The target is a CoA-binding domain protein from Gloeothece verrucosa.

Target sequence: MISSNESIKSILKLAKTIALVGYSDQPTRPSYQIGQFLREKGYVVYPVNPTISEIDGQRCYSSLSEIPKAIDLVNVFRRGEYLPEIVEECIKLKIKIIWLQLGIFNEQAQQKAIDAGIQVIVNRCIRTELMRS

Starting binder sequence: GMTAMEYYDELAITDDKAREIMAEYMRKGSRLSKKERKKLKKELFRRLKKSGIKLDRKERKLLAKFFEAMWEEYDQ

Predicted structure:
Amino acid sequence: MISSNESIKSILKLAKTIALVGYSDQPTRPSYQIGQFLREKGYVVYPVNPTISEIDGQRCYSSLSEIPKAIDLVNVFRRGEYLPEIVEECIKLKIKIIWLQLGIFNEQAQQKAIDAGIQVIVNRCIRTELMRS
Amino acid sequence: GMTAMEYYDELAITDDKAREIMAEYMRKGSRLSKKERKKLKKELFRRLKKSGIKLDRKERKLLAKFFEAMWEEYDQ
């Protein structure tokens, strides 16, 4: 479950497309700020939030399945009770990496993702790890 | 004013045990009242100190602001 520092650096170097689940349209929210930071670092970021249609003039998707591109990494900003449905969708879409933001936890959903061959990153902030690389 | 991520950046916490303790308390505070969260923040600081991570007054304020911002996000 927990990936090594070397594995995390490799994941961040190879990833190009990121879906950020729970992306807020409020500039003061951590999810918005991380999304903007990822774009500044050169990632193509797809915001996913079923309650929001648009963020800064760009489409916000209601689900991962609506994104018209293959996704290299899913970064999750939703409480753990939402994780089972996110993992189900990742398995369907053959997404290989799920990154759980600090404090996001659901043991059963995480194990299901791992059993399906998905690499799950926990207890790390993606922004912090990028600043170290 | 600083953003939540800027509070966390300034703390420069890299210790794996500190991150595990922080993740535990981030989960515990989900959907709790402000009074309950205030109590959890005090417990977080005690746990970090016991594990060898000492924060001064300024650093505790930054960490508290980071936690409040993250909890507020997850309450959505």

Every structure and binding outcome described here is computed, not measured.

Round 1. What does E72M, in the binder's fourth helix, do to the starting design?

Prediction: Binding is essentially unchanged. Glu72 hydrogen-bonds to target Arg29 through its backbone, and methionine keeps that bond while adding side-chain contact. A backbone bond needs no particular side chain, which may explain the tolerance. The starting design remains the parent, the best design so far and the base for the next swap.

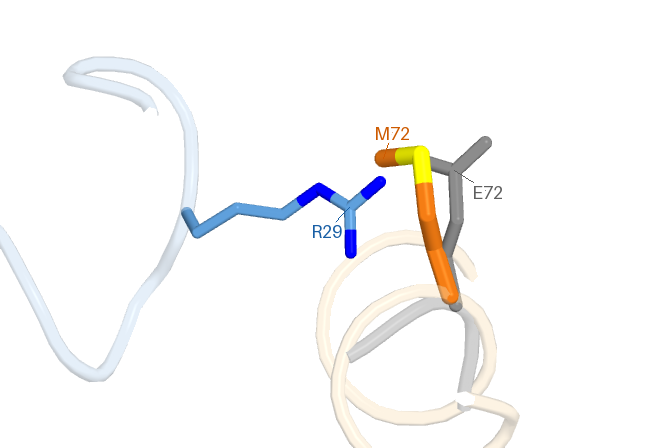
E72M beside target Arg29, with the old side chain in gray, the new one in orange and target residues in blue. These views use one predicted model apiece and draw its polar contacts as dashes; the text goes by what most predictions agree on, which may be fewer bonds.

Round 2. How does M70G, in the same helix, affect binding?

Prediction: The effect is strongly negative. Met70 lies against target Pro30 and Gln101, whereas the glycine variant cannot be placed reliably on the target. Glycine removes nonpolar bulk and tends to loosen helices, and either could be responsible. The parent stays.

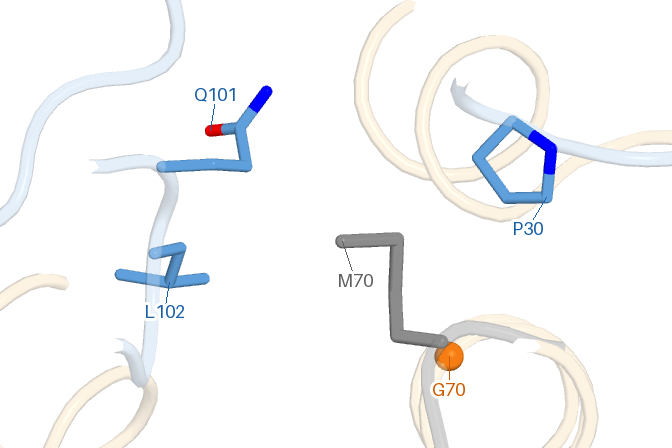
M70G overlaid on the parent's pose, with target Pro30, Gln101 and Leu102.

Round 3. What happens with A23R in the second helix and R31G in the following loop?

Prediction: Binding is much stronger. Ala23 only grazes the target, while Arg23 rests against target Leu102 and Arg124, despite the latter's like charge, and its backbone hydrogen-bonds to target Asn123. Gly31 gives up a salt bridge to target Glu81 but also ends a close approach to positively charged target Arg79. Fuller contact and less repulsion are both plausible causes, and neither swap is tested alone. This becomes the parent.

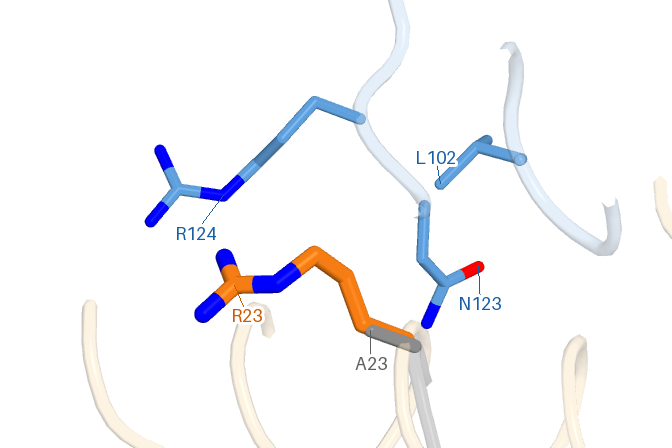
A23R with target Leu102, Asn123 and Arg124, the old binder overlaid on the new pose.

Round 4. How does the binder fare with D9G in the first helix and F66V in the fourth?

Prediction: It binds far worse. Asp9 forms a salt bridge with target Arg127 and a hydrogen bond with target Thr128, and glycine keeps neither. Phe66 covers target Leu102, which the smaller valine no longer contacts consistently. Either the polar or the hydrophobic loss could matter. Both swaps are dropped.

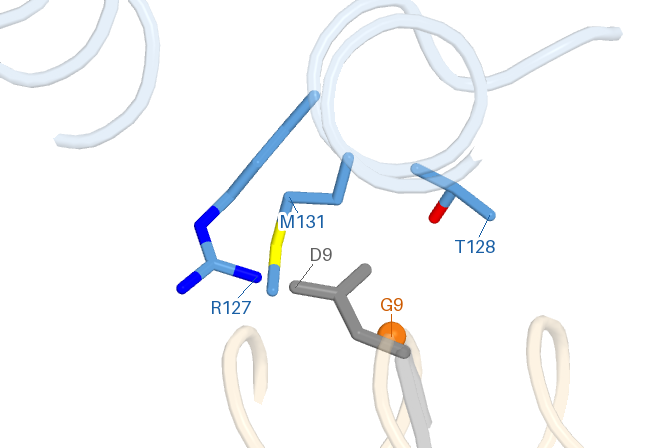
D9G with target Arg127, Thr128 and Met131.

Round 5. What comes of E73D, in the fourth helix?

Prediction: The swap improves binding. Like glutamate, Asp73 sits against target Arg29, Pro30 and Ser31 and hydrogen-bonds to Ser31, including its backbone. Those unchanged contacts do not explain the gain, though a shorter acid may hold them with less flexibility. Elsewhere, binder Arg23 gains hydrogen bonds to the backbone of target Val122 and Asn123. E73D is carried into the new parent.

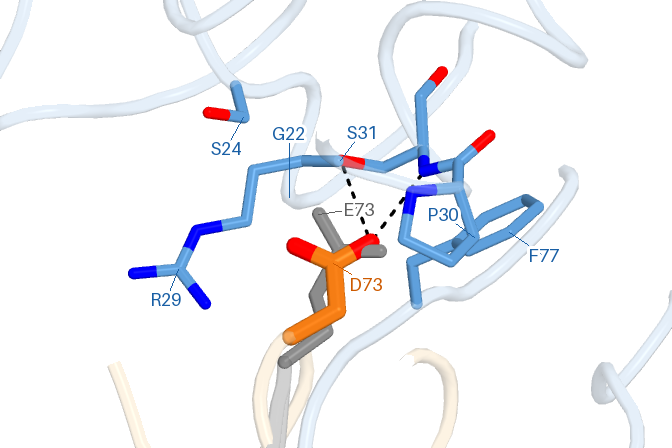
E73D with target Ser24, Arg29, Pro30, Ser31 and Phe77.

Round 6. What follows from reversing a charge in the second helix with R19E?

Prediction: Binding is much weaker. Arg19 lies near target Arg124 and Arg132, and glutamate replaces that like-charge arrangement with a salt bridge to Arg132. However, binder Met5, Tyr8 and Asp9 lose close contact with target Pro30, Leu102 and Arg127, respectively. The new bridge may come at the cost of how the first helix sits. The parent is retained.

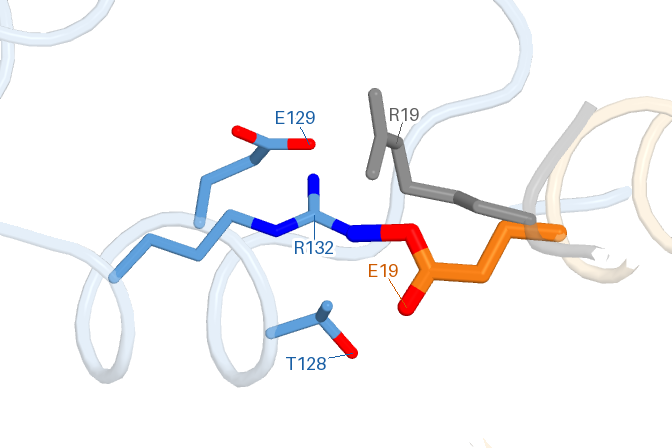
R19E with target Thr128, Glu129 and Arg132.

Round 7. Does E68I, in the fourth helix, change anything?

Prediction: The effect is neutral. Neither glutamate nor isoleucine makes lasting contact with the target here, so the added hydrophobic surface presumably has nothing to bury against. The swap is not kept.

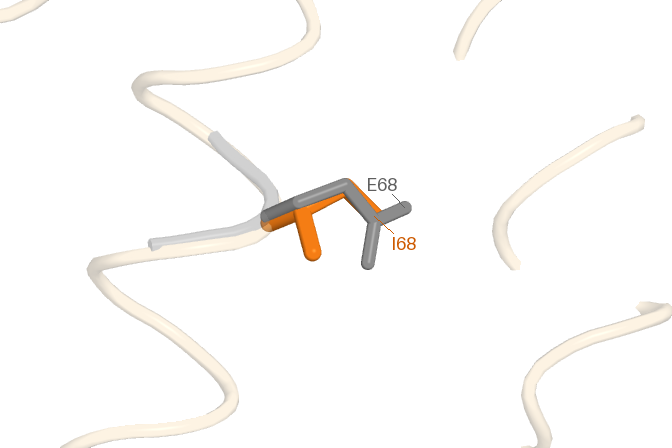
E68I, with no target residue near enough to be drawn.

Round 8. What do R27Q in the second helix and Y74F in the fourth do together?

Prediction: They severely impair binding. Gln27 stays against target Phe105 and hydrogen-bonds to its backbone, but loses arginine's salt bridge to target Glu107. Phe74 remains against target Phe77 and Ile104, but lacks tyrosine's hydroxyl and loses the hydrogen bond to the backbone of target Leu102. Each swap removes a polar link, and their shares cannot be separated. The parent stands.

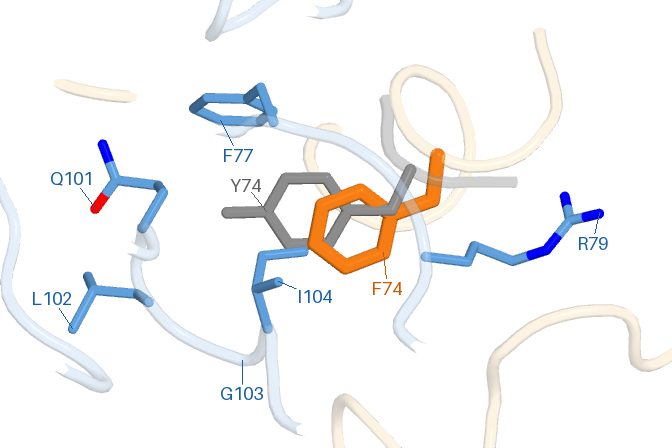
Y74F with target Phe77, Arg79, Gln101, Leu102 and Ile104.

Round 9. What if R19E is paired with E72D?

Prediction: The effect is strongly negative. Glu19 again bridges to target Arg132, and the same first-helix contacts disappear as in round 6. Asp72 makes a backbone hydrogen bond to target Arg29, which the parent's Glu72 only brushes. R19E alone is similarly costly, so it is the likely cause. Neither swap is kept.

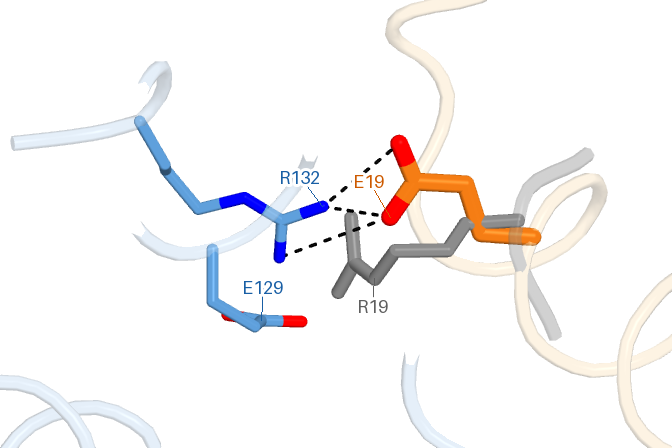
R19E with target Glu129 and Arg132.

Round 10. How do R23Y in the second helix and S30V in the next loop compare with the parent?

Prediction: Binding is about the same. Tyr23 keeps its backbone bond to target Asn123 and lies against target Leu102 and Arg124, but loses arginine's hydrogen bonds to the target backbone. Val30 trades serine's hydrogen bond to target Gly103 for contact with Gly103 and target Arg79. Added packing may offset the lost bonds. Binder Arg27 also loses its bridge to target Glu107. The parent stays.

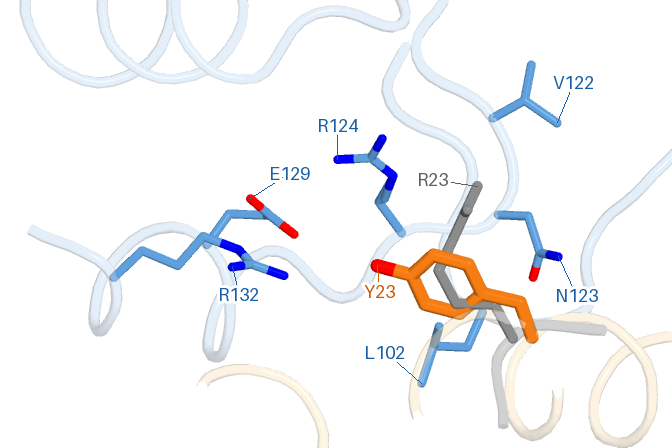
R23Y with target Leu102, Val122, Asn123, Arg124, Glu129 and Arg132.

Round 11. What is the effect of R27L by itself?

Prediction: The variant binds far worse. Leucine keeps contact with target Phe105 and adds target Gly103, but cannot bridge to target Glu107. Since that bridge also vanishes in round 10 at no net cost, it may be only part of the explanation. Arginine's length and polarity may also help seat the second helix, as binder Arg23 loses hydrogen bonds to the target backbone here. Arg27 is retained.

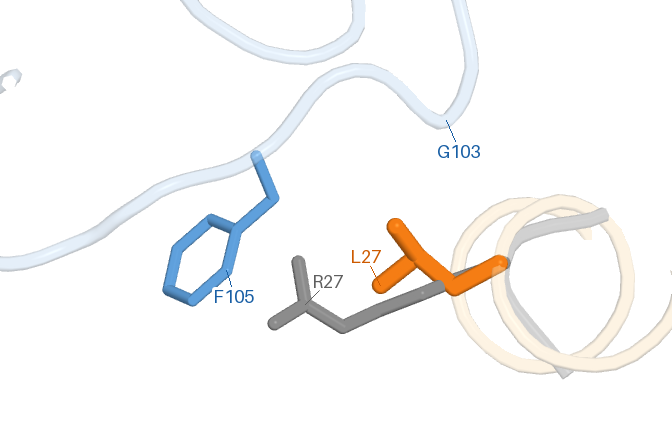
R27L with target Gly103 and Phe105, the old binder overlaid on the new pose.

Round 12. Does the loop swap S30T make a difference?

Prediction: Binding hardly changes. Threonine preserves serine's hydrogen bond to the backbone of target Gly103 and adds contact with Gly103 and target Arg79. The site seems to accommodate an extra methyl group without benefiting from it. Ser30 stays.

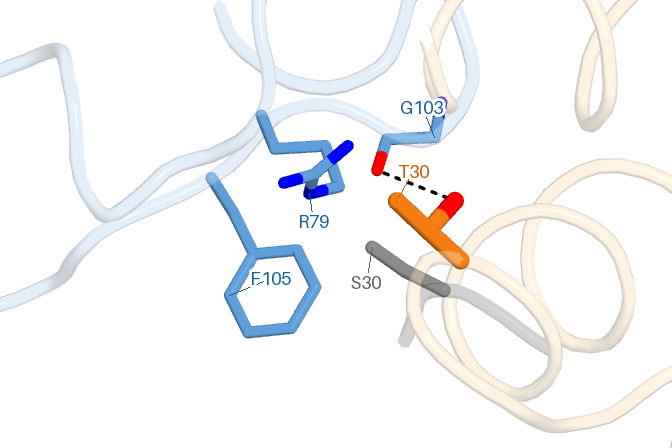
S30T with target Arg79, Gly103 and Phe105.

Round 13. What happens when D9E accompanies R19E?

Prediction: The pair binds about as well as the parent. Glu19 bridges to target Arg132, though it also nears negatively charged target Glu129. Glu9 loses aspartate's hydrogen bond to target Thr128, but keeps both the salt bridge and close contact with target Arg127. Compared with round 6, D9E offsets the cost of R19E, perhaps because its longer reach keeps the first helix seated. With no net gain, the parent remains.

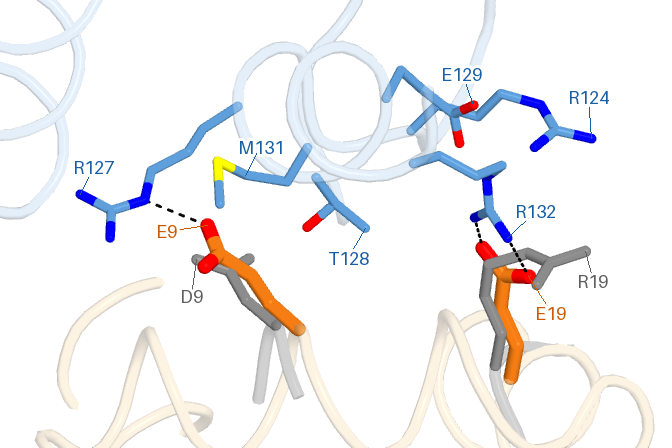
D9E and R19E with target Arg124, Arg127, Thr128, Glu129 and Arg132.

Round 14. How does Q76R, at the binder's C-terminus, affect binding?

Prediction: There is no appreciable effect. Both glutamine and arginine lie against target Arg29, and arginine brings a like charge close to it. A chain end may be mobile enough to ease the repulsion. The swap is set aside.

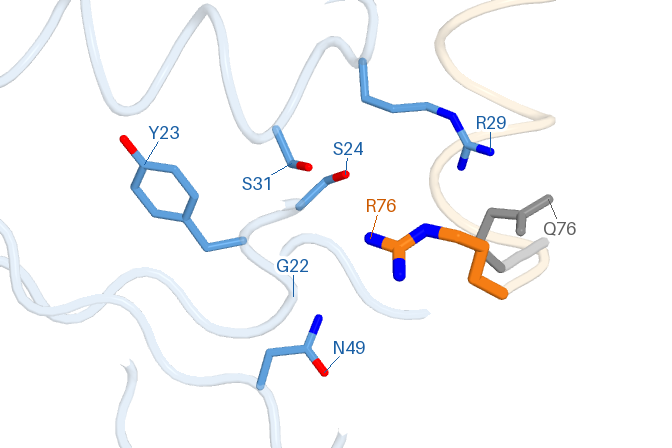
Q76R with target Tyr23, Ser24, Arg29, Ser31 and Asn49.

Round 15. What results from A12L in the first helix together with D73G?

Prediction: Binding is far weaker. Ala12 lightly touches target Thr128 and Arg132, and leucine finds no consistent contact. Gly73 loses aspartate's hydrogen bonds to target Ser31 and its contact with target Pro30. That larger loss makes D73G the likelier cause, although neither swap is isolated. The parent is unchanged.

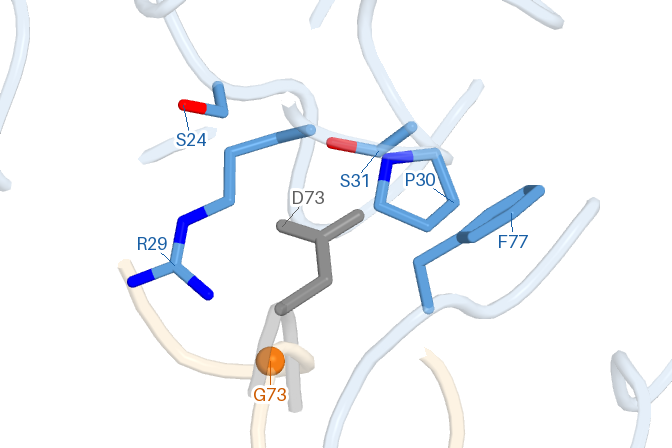
D73G with target Ser24, Arg29, Pro30, Ser31 and Phe77.

Round 16. What does A12G do?

Prediction: It impairs binding. Alanine's light contact with the target disappears, binder Tyr8 leaves target Leu102, and binder Asp9 loses its hydrogen bond to target Thr128. Glycine probably makes the first helix less steady, disturbing these neighbors. Ala12 stays.

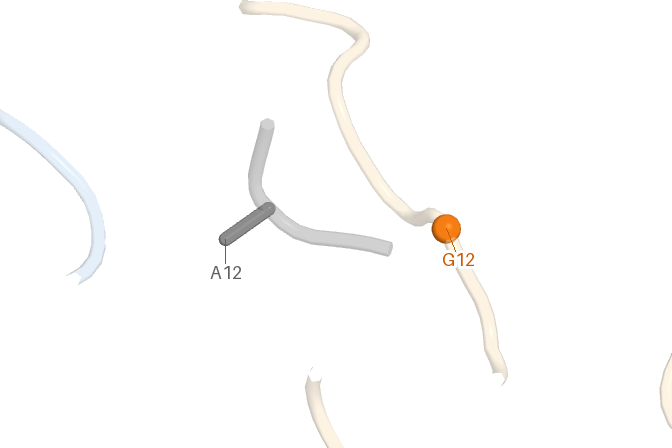
A12G, the old binder overlaid on the new pose, with no target residue near enough to be drawn.

The best design overall comes from round 5. It carries A23R, R31G and E73D, has a confidently modelled interface, and is predicted to bind far better than the starting design.

Final binder sequence: GMTAMEYYDELAITDDKAREIMREYMRKGSGLSKKERKKLKKELFRRLKKSGIKLDRKERKLLAKFFEAMWEDYDQ

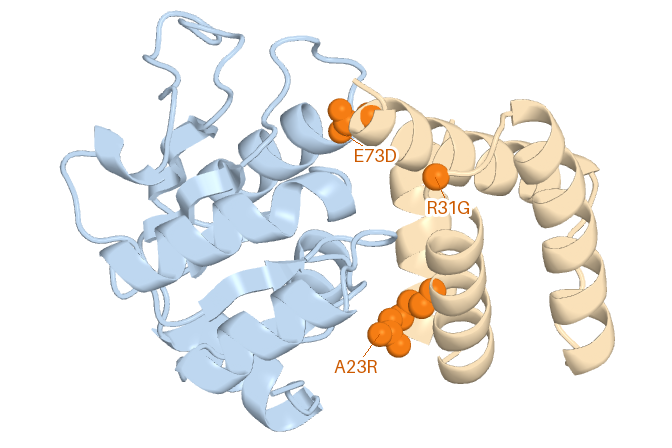
The final complex, with the target in pale blue, the binder in pale orange and side chains that differ from the start as orange spheres.

For this target, the predictions favor nonpolar cover over its Pro30 and Leu102, supplied by binder Met70 along with Met5, Tyr8, Met26 and Phe66. They favor a short acid at binder position 73 for target Ser31, and arginine at 27 beside target Phe105 and Glu107. Designs that fare well also keep an acid at 9 facing target Arg127, tyrosine at 74 bonded to the target backbone, and a large side chain at 23 with glycine at 31, though these are changed only in pairs.

Binder positions 30, 68, 72 and 76 appear tolerant, but offer no predicted gain. The predictions argue against glycine at helical positions 12 and 70, and probably 9 and 73, and against leucine at 27. They also disfavor glutamate at 19 unless glutamate at 9 accompanies it: a new salt bridge to this arginine-rich surface can coincide with weaker predicted binding when neighboring contacts slip.